Substitutions in a minibinder against a YlxR domain protein

An arginine on a helix of the target sits amid a site rich in basic side chains, with a proline-bearing loop alongside. The target is a YlxR domain-containing protein from Actinomycetes, and the starting design was an 84-residue minibinder. Every structure and binding effect described here was computed rather than measured.

Target sequence: MTKSADARPGKARERTCIGCRKRSSPADLLRMTVSGGPGSLTVLPDPDRRAPGRGAHLHPATECFDLAVRRKAFPRAFKVPGPLDVTGLREYVAQRDM

Starting design: SKKYRRAIKRLVKNGAKPKPMIRLLKALRKKLKDNPKVVDDIDFYIKYLKKKATPESIEVVIALYEDLAEYDLDNIDYDKYINQ

Predicted complex (target, then binder):
């Protein structure tokens, strides 16, 4: 009997896009991290997946970015106390979405 | 959880004040104590609401309440925690 828990093989671990909430291959998702200090937190794209710390994932599409903003997904994913600057991330995603 | 969702709506209708929100988070923490990830989230937002309750942080906690609706939370006396 196959595993009913839908345990994927360890080859391509799926991640959840925090905008649309759908699971996708990590290759289709942009990893993001938070940088800065208290009162000055910024969400940065991490396309090379080298930045340390807590990461979250997003389809690099404007639709998914807008969903994440509307659903308060950035502060929840990063467990931060207040507003996050997503301006640079928005520009990055817009360039890749064309 | 019908009762829980009604309680959240009532809390928001009453102005989403930090003190009732903290009381509810504490009650949820006790009910969900065997879920370490949930307890971590709750402890973080209790601490934050106590220190600096901004409109944005209140909206984030409301979104956390919505995530918790997947648990069976109808066996709590919400009137005890949500009264103004």
């Amino acid at each position: 009997m196959t595993k009913s828990a839908d345990a994927r093989p360890g080859k391509a671990r799926e991640r959840t896009c925090i905008g649309c909430r759908k699971r996708s291959s990590p290759a289709d998702l942009l990893r993001m991290t938070v940088s800065g200090g208290p009162g000055s937190l910024t969400v940065l794209p991490d396309p090379d997946r080298r930045a340390p710390g807590r990461g979250a994932h997003l389809h690099p599409a404007t639709e998914c970015f807008d969903l994440a903003v509307r659903r308060k997904a950035f502060p929840r994913a990063f467990k931060v106390p207040g507003p996050l600057d997503v301006t640079g991330l928005r520009e990055y995603v817009a360039q890749r979405d064309m | 959880s019908k009762k829980y969702r009604r309680a959240i709506k009532r809390l928001v209708k009453n102005g989403a004040k930090p003190k009732p929100m903290i009381r509810l988070l504490k009650a949820l923490r006790k009910k969900l104590k065997d879920n370490p990830k949930v307890v971590d989230d709750i402890d973080f937002y209790i601490k934050y609401l106590k220190k600096k309750a901004t409109p944005e942080s209140i909206e984030v906690v409301i979104a956390l309440y919505e995530d918790l609706a997947e648990y069976d939370l109808d066996n709590i006396d919400y009137d005890k925690y949500i009264n103004q």

The binder met the target through helices 3 and 4. On helix 3, D41 and F44 engaged target K79, and Y48 touched target P81. On helix 4, E56 lay against target G82 and P83, V60 rested on target P75 and R76, and E59 and D67 formed salt bridges with target K72 and R76, respectively. Each step made one substitution in the best design so far and was compared with that design.

Step 1. With D67E in place, the binder was predicted to match the starting design. The glutamate kept the aspartate's salt bridge to target R76, suggesting that this helix 4 position could accommodate an acid of either length. D67 stayed.

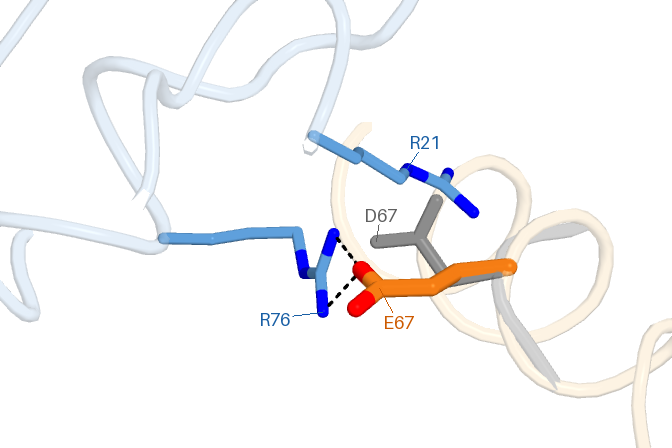
D67E near target R21 and R76, with the old binder laid onto the new pose; in the close-ups, the old side chain is gray, the new one orange and target residues blue. In every panel, a dashed line is a polar contact in that particular model; the description keeps to bonds found in a majority of the models.

Step 2. In terms of predicted binding, D72P was neither a gain nor a loss. This binder loop position made no lasting contact with the target as aspartate or as proline, which probably explained the indifference. The proline was not kept.

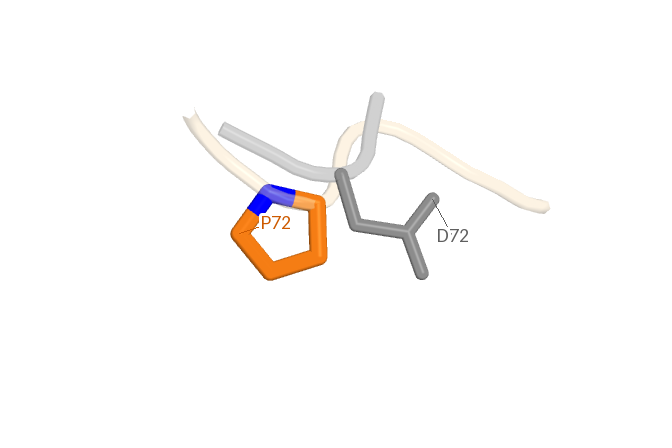
D72P, with the old binder laid onto the new pose and no target residue near enough to draw.

Step 3. Next came D67W, which hurt predicted binding. The aspartate had paired with target R76, whereas the tryptophan variant could not be placed reliably on the target. Since glutamate had been tolerated, the likely causes were the missing negative charge and the ring's bulk. The substitution was dropped.

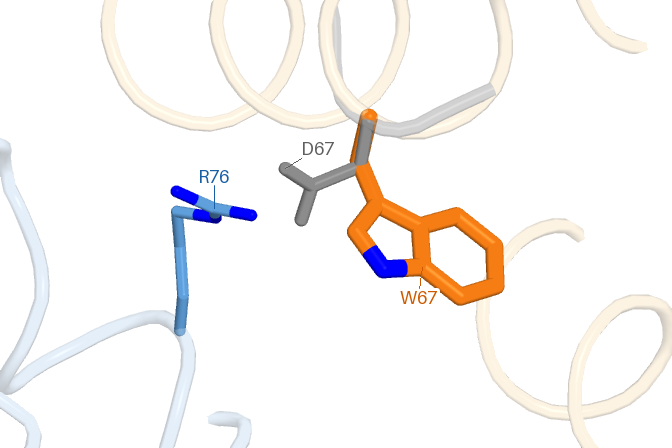
D67W beside target R76, with the variant laid onto the earlier design's pose.

Step 4. With E56F in place, the binder was predicted to outbind the starting design. On helix 4, the glutamate had touched only target G82 and P83, while the phenylalanine also reached target P75 and P81. Prolines offer nonpolar surfaces that plausibly suited an aromatic ring better than a carboxylate. Elsewhere, binder V60 exchanged target P75 for K72, and binder D67 gained a salt bridge to target R71. This became the best design so far.

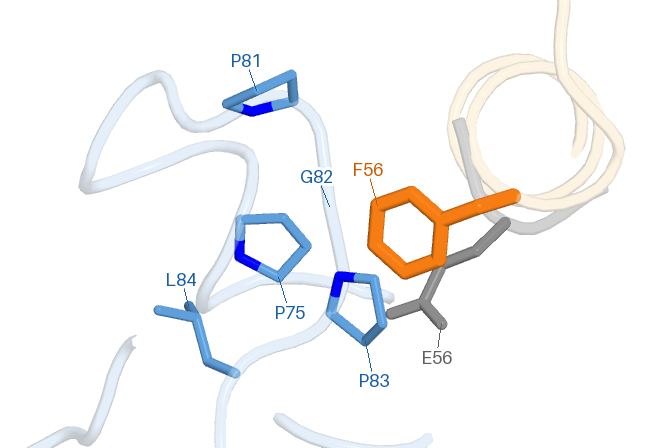
E56F among target P75, P81, G82, P83 and L84.

Step 5. For modelled binding, Y45R was a large setback. The tyrosine on helix 3 had lain against target R76, and with arginine no dependable complex emerged. An aromatic face can stack against an arginine, so the substitution probably traded a favorable contact for repulsion between like charges. Y45 stayed.

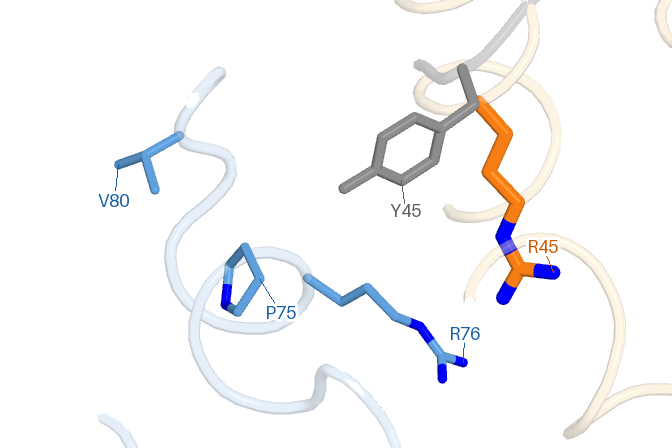
Y45R near target P75, R76 and V80, with the variant laid onto the earlier design's pose.

Step 6. F44D, the next substitution, badly hurt predicted binding and was discarded. The phenylalanine on helix 3 had rested against target K79, and the aspartate left the binder's placement uncertain. An acid might seem a natural partner for lysine, but this position apparently needed a broad nonpolar surface against the lysine's hydrocarbon stem.

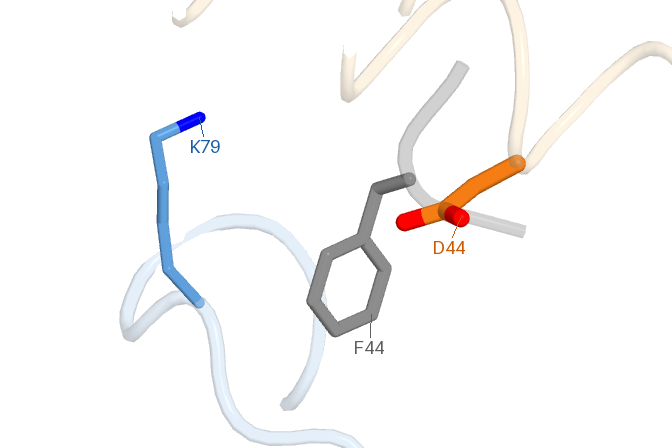
F44D beside target K79.

Step 7. Carrying V60I, the binder was expected to bind about as well as the best design so far. On helix 4, valine had touched target K72 and R76, and isoleucine touched P75 and R76 instead. The extra carbon seemed to shift the contact without improving it, and V60 was retained.

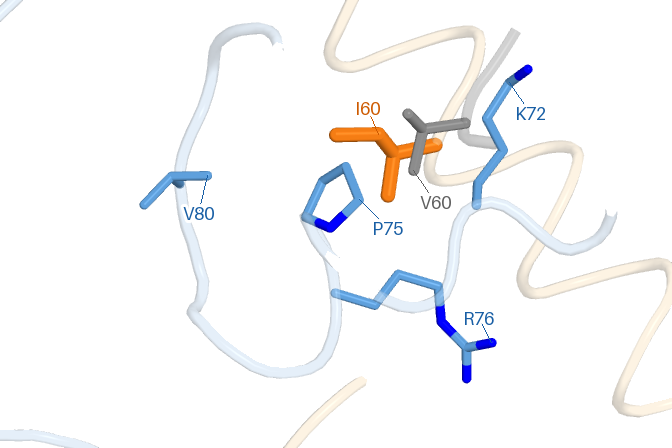
V60I among target K72, P75, R76 and V80.

Step 8. In predicted binding, E70R fell far behind the best design so far. The glutamate on helix 4 had formed a salt bridge with target R21, and the arginine variant had no trustworthy docking arrangement. Reversing the charge presumably turned attraction into repulsion, so E70 stayed.

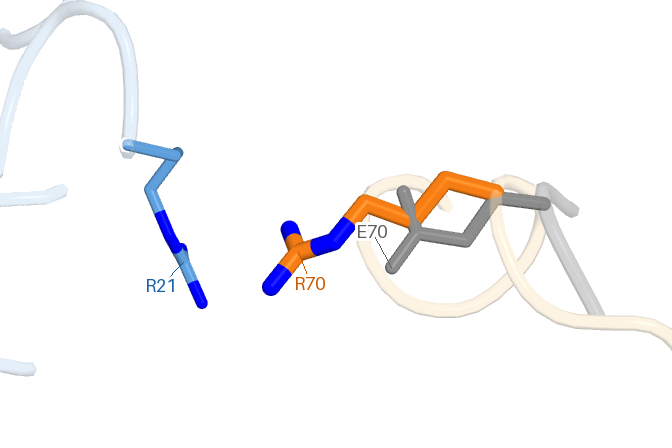
E70R beside target R21.

Step 9. Then came A63W, which weakened predicted binding. The alanine on helix 4 had sat against target K72. The tryptophan lay against target R70 and R71 and hydrogen-bonded to the backbone of that R70. Binder F56 and E59 gained packing against target K72, but binder D41 lost its salt bridge to target K79. The large ring may have disturbed the overall fit, though the contacts alone did not settle this. A63 was kept.

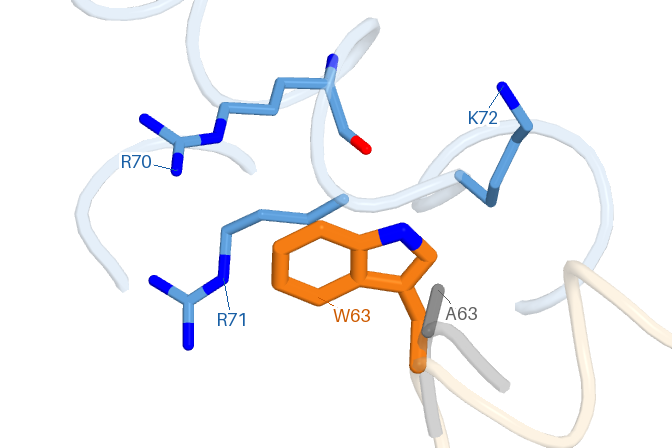
A63W next to target R70, R71 and K72.

Step 10. With L64Y in place, the binder was predicted to fall well short of the best design so far. The leucine on helix 4 had nestled against target R76, and the tyrosine variant found no convincing position on the target. A longer, rigid ring with a polar tip probably did not fit that space. L64 remained.

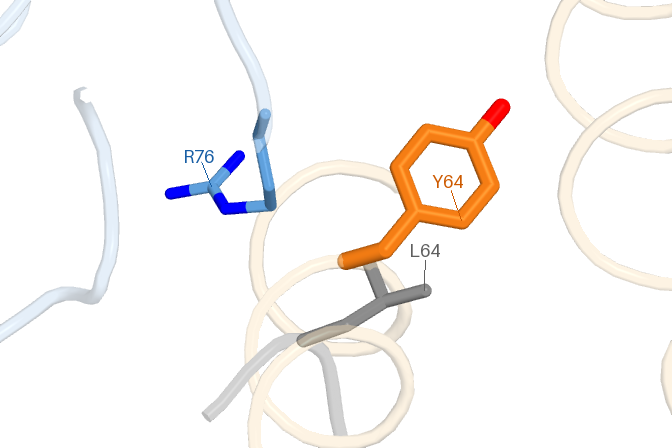
L64Y beside target R76.

Step 11. In terms of computed binding, D41N was a major loss and was not adopted. The aspartate on helix 3 had formed salt bridges with target R76 and K79, whereas asparagine gave no reliable binding geometry. Because the two side chains are nearly the same size, the result pointed to the charge itself.

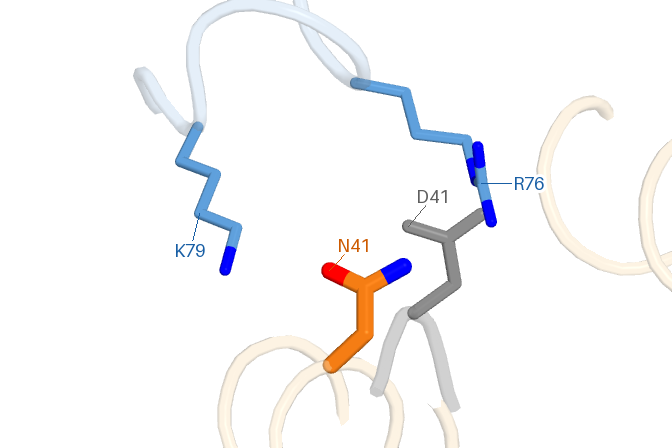
D41N near target R76 and K79.

Step 12. E59Q followed and left predicted binding essentially unchanged. The glutamate on helix 4 had formed a salt bridge with target K72, which the glutamine only grazed. That charge pair therefore seemed dispensable, at least with a side chain of the same length. E59 stayed.

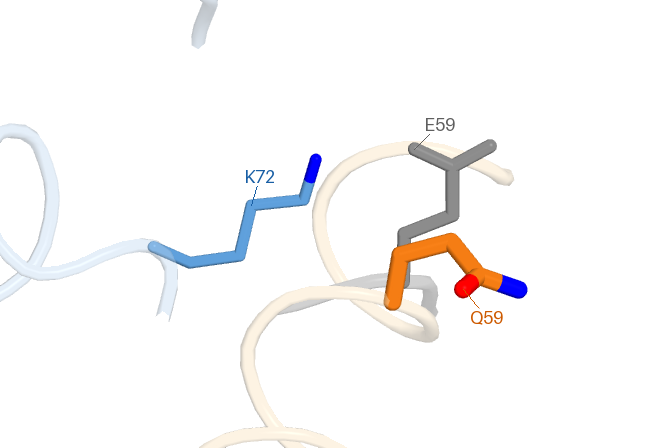
E59Q beside target K72.

Step 13. With Y48L in place, the binder was predicted to outbind the best design so far by a wide margin. Both tyrosine and leucine touched target P81 from helix 3, so the contacts did not explain the gain. The smaller, wholly nonpolar leucine may have sat more snugly against the proline. L48 was carried forward alongside F56.

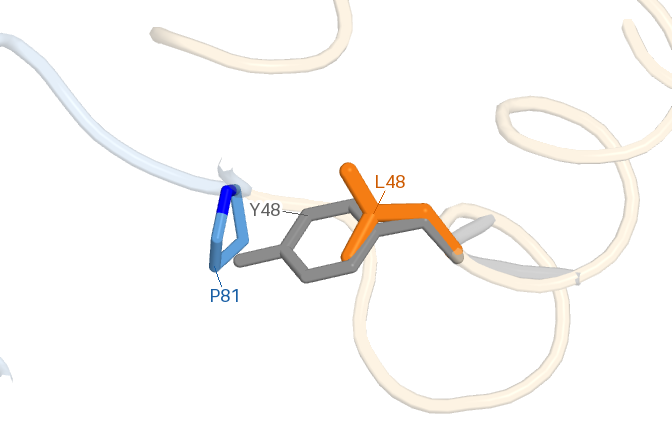
Y48L against target P81, with the old binder laid onto the new pose.

Step 14. For predicted binding, Y45W was an improvement. The tyrosine had contacted target R76, and the tryptophan spanned both P75 and R76, suggesting that its larger aromatic face covered more of the target helix. Binder D41 gained packing against target R76 while losing its salt bridge to K79, and binder D67 gained a backbone hydrogen bond with target R21. W45 joined L48 and F56 in the best design so far.

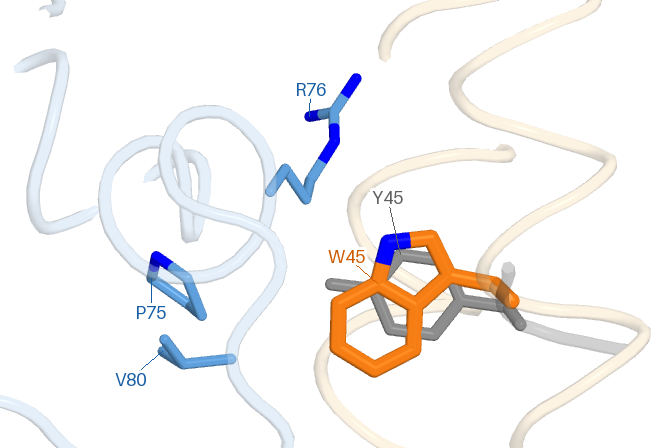
Y45W against target P75, R76 and V80.

Step 15. The next substitution, E59D, sharply weakened predicted binding and was set aside. The glutamate had paired with target K72, but the aspartate variant could not be docked with any certainty. Since neutral glutamine had been tolerated in an earlier design, a lost salt bridge alone was an unlikely explanation. Aspartate's shorter reach or its poorer fit in a helix may have mattered more.

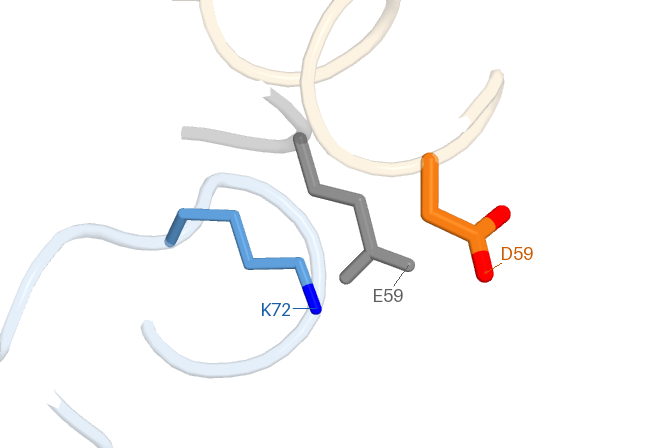
E59D near target K72, with the variant laid onto the earlier design's pose.

Step 16. Carrying W45M, the binder was expected to bind far more weakly than the best design so far. The tryptophan had covered target P75 and R76, while methionine left the complex poorly defined. Taken with the tyrosine and arginine results, this suggested a need for a flat aromatic ring that a flexible nonpolar chain could not meet. W45 stayed.

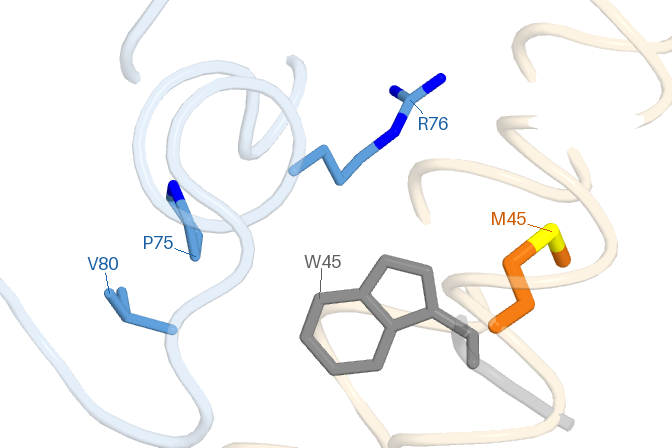
W45M near target P75, R76 and V80, with the variant laid onto the earlier design's pose.

Step 17. In terms of modelled binding, K37E made no real difference. The lysine on helix 3 had sat close to the like-charged target R23, and the glutamate made no persistent target contact. The apparent repulsion probably cost little, and K37 was left in place.

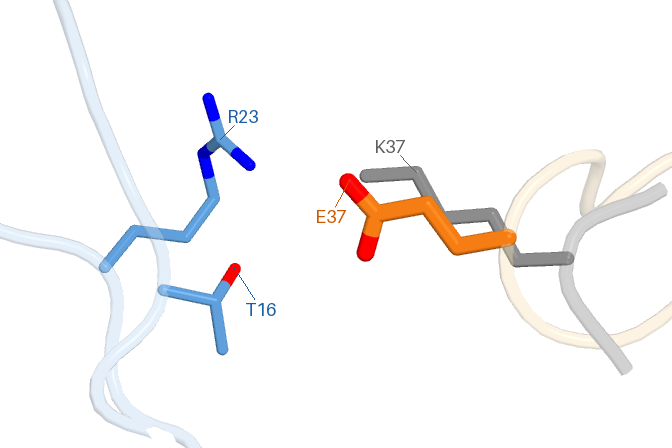
K37E near target T16 and R23.

The best design overall came from step 14 and carried Y45W+Y48L+E56F. It was predicted to bind far better than the starting design, with a confidently modelled interface.

Final design: SKKYRRAIKRLVKNGAKPKPMIRLLKALRKKLKDNPKVVDDIDFWIKLLKKKATPFSIEVVIALYEDLAEYDLDNIDYDKYINQ

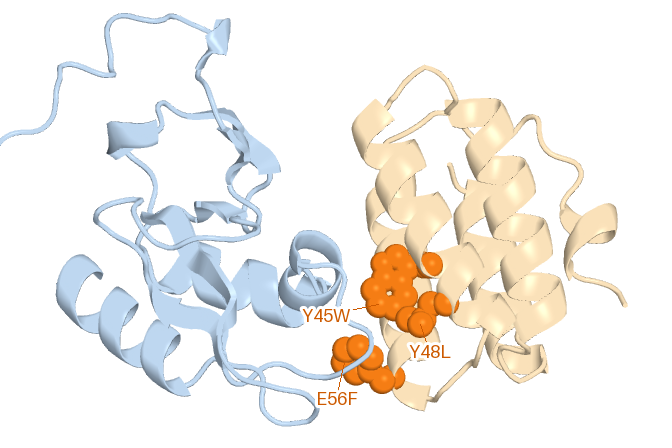
The final complex, with the target in pale blue, the binder in pale orange and the side chains that differ from the start as orange spheres.

The predictions favored a binder that surrounded target R76 with both nonpolar and acidic side chains. The nonpolar contacts came from an aromatic ring at binder position 45, preferably tryptophan, leucine at 64, and valine or isoleucine at 60. The charge came from aspartate at 41 and an acid at 67, where the final aspartate also reached target R21 and R71. Binder E70 supplied a further salt bridge to target R21.

Toward the target's loop, the predictions favored hydrophobic side chains: phenylalanine at binder position 56 against target P75 and P81 through P83, leucine at 48 against P81, and phenylalanine at 44 against K79. Binder position 59 accepted glutamate or glutamine, while the substitutions tried at 37 and 72 mattered little.

The predictions disfavored arginine at binder positions 45 and 70, methionine at 45, loss of the charge at 41, and large rings at 63, 64 and 67. Basic as the site was, they also disfavored aspartate at 44 and 59, so an acid appeared useful only where its shape and reach suited the position.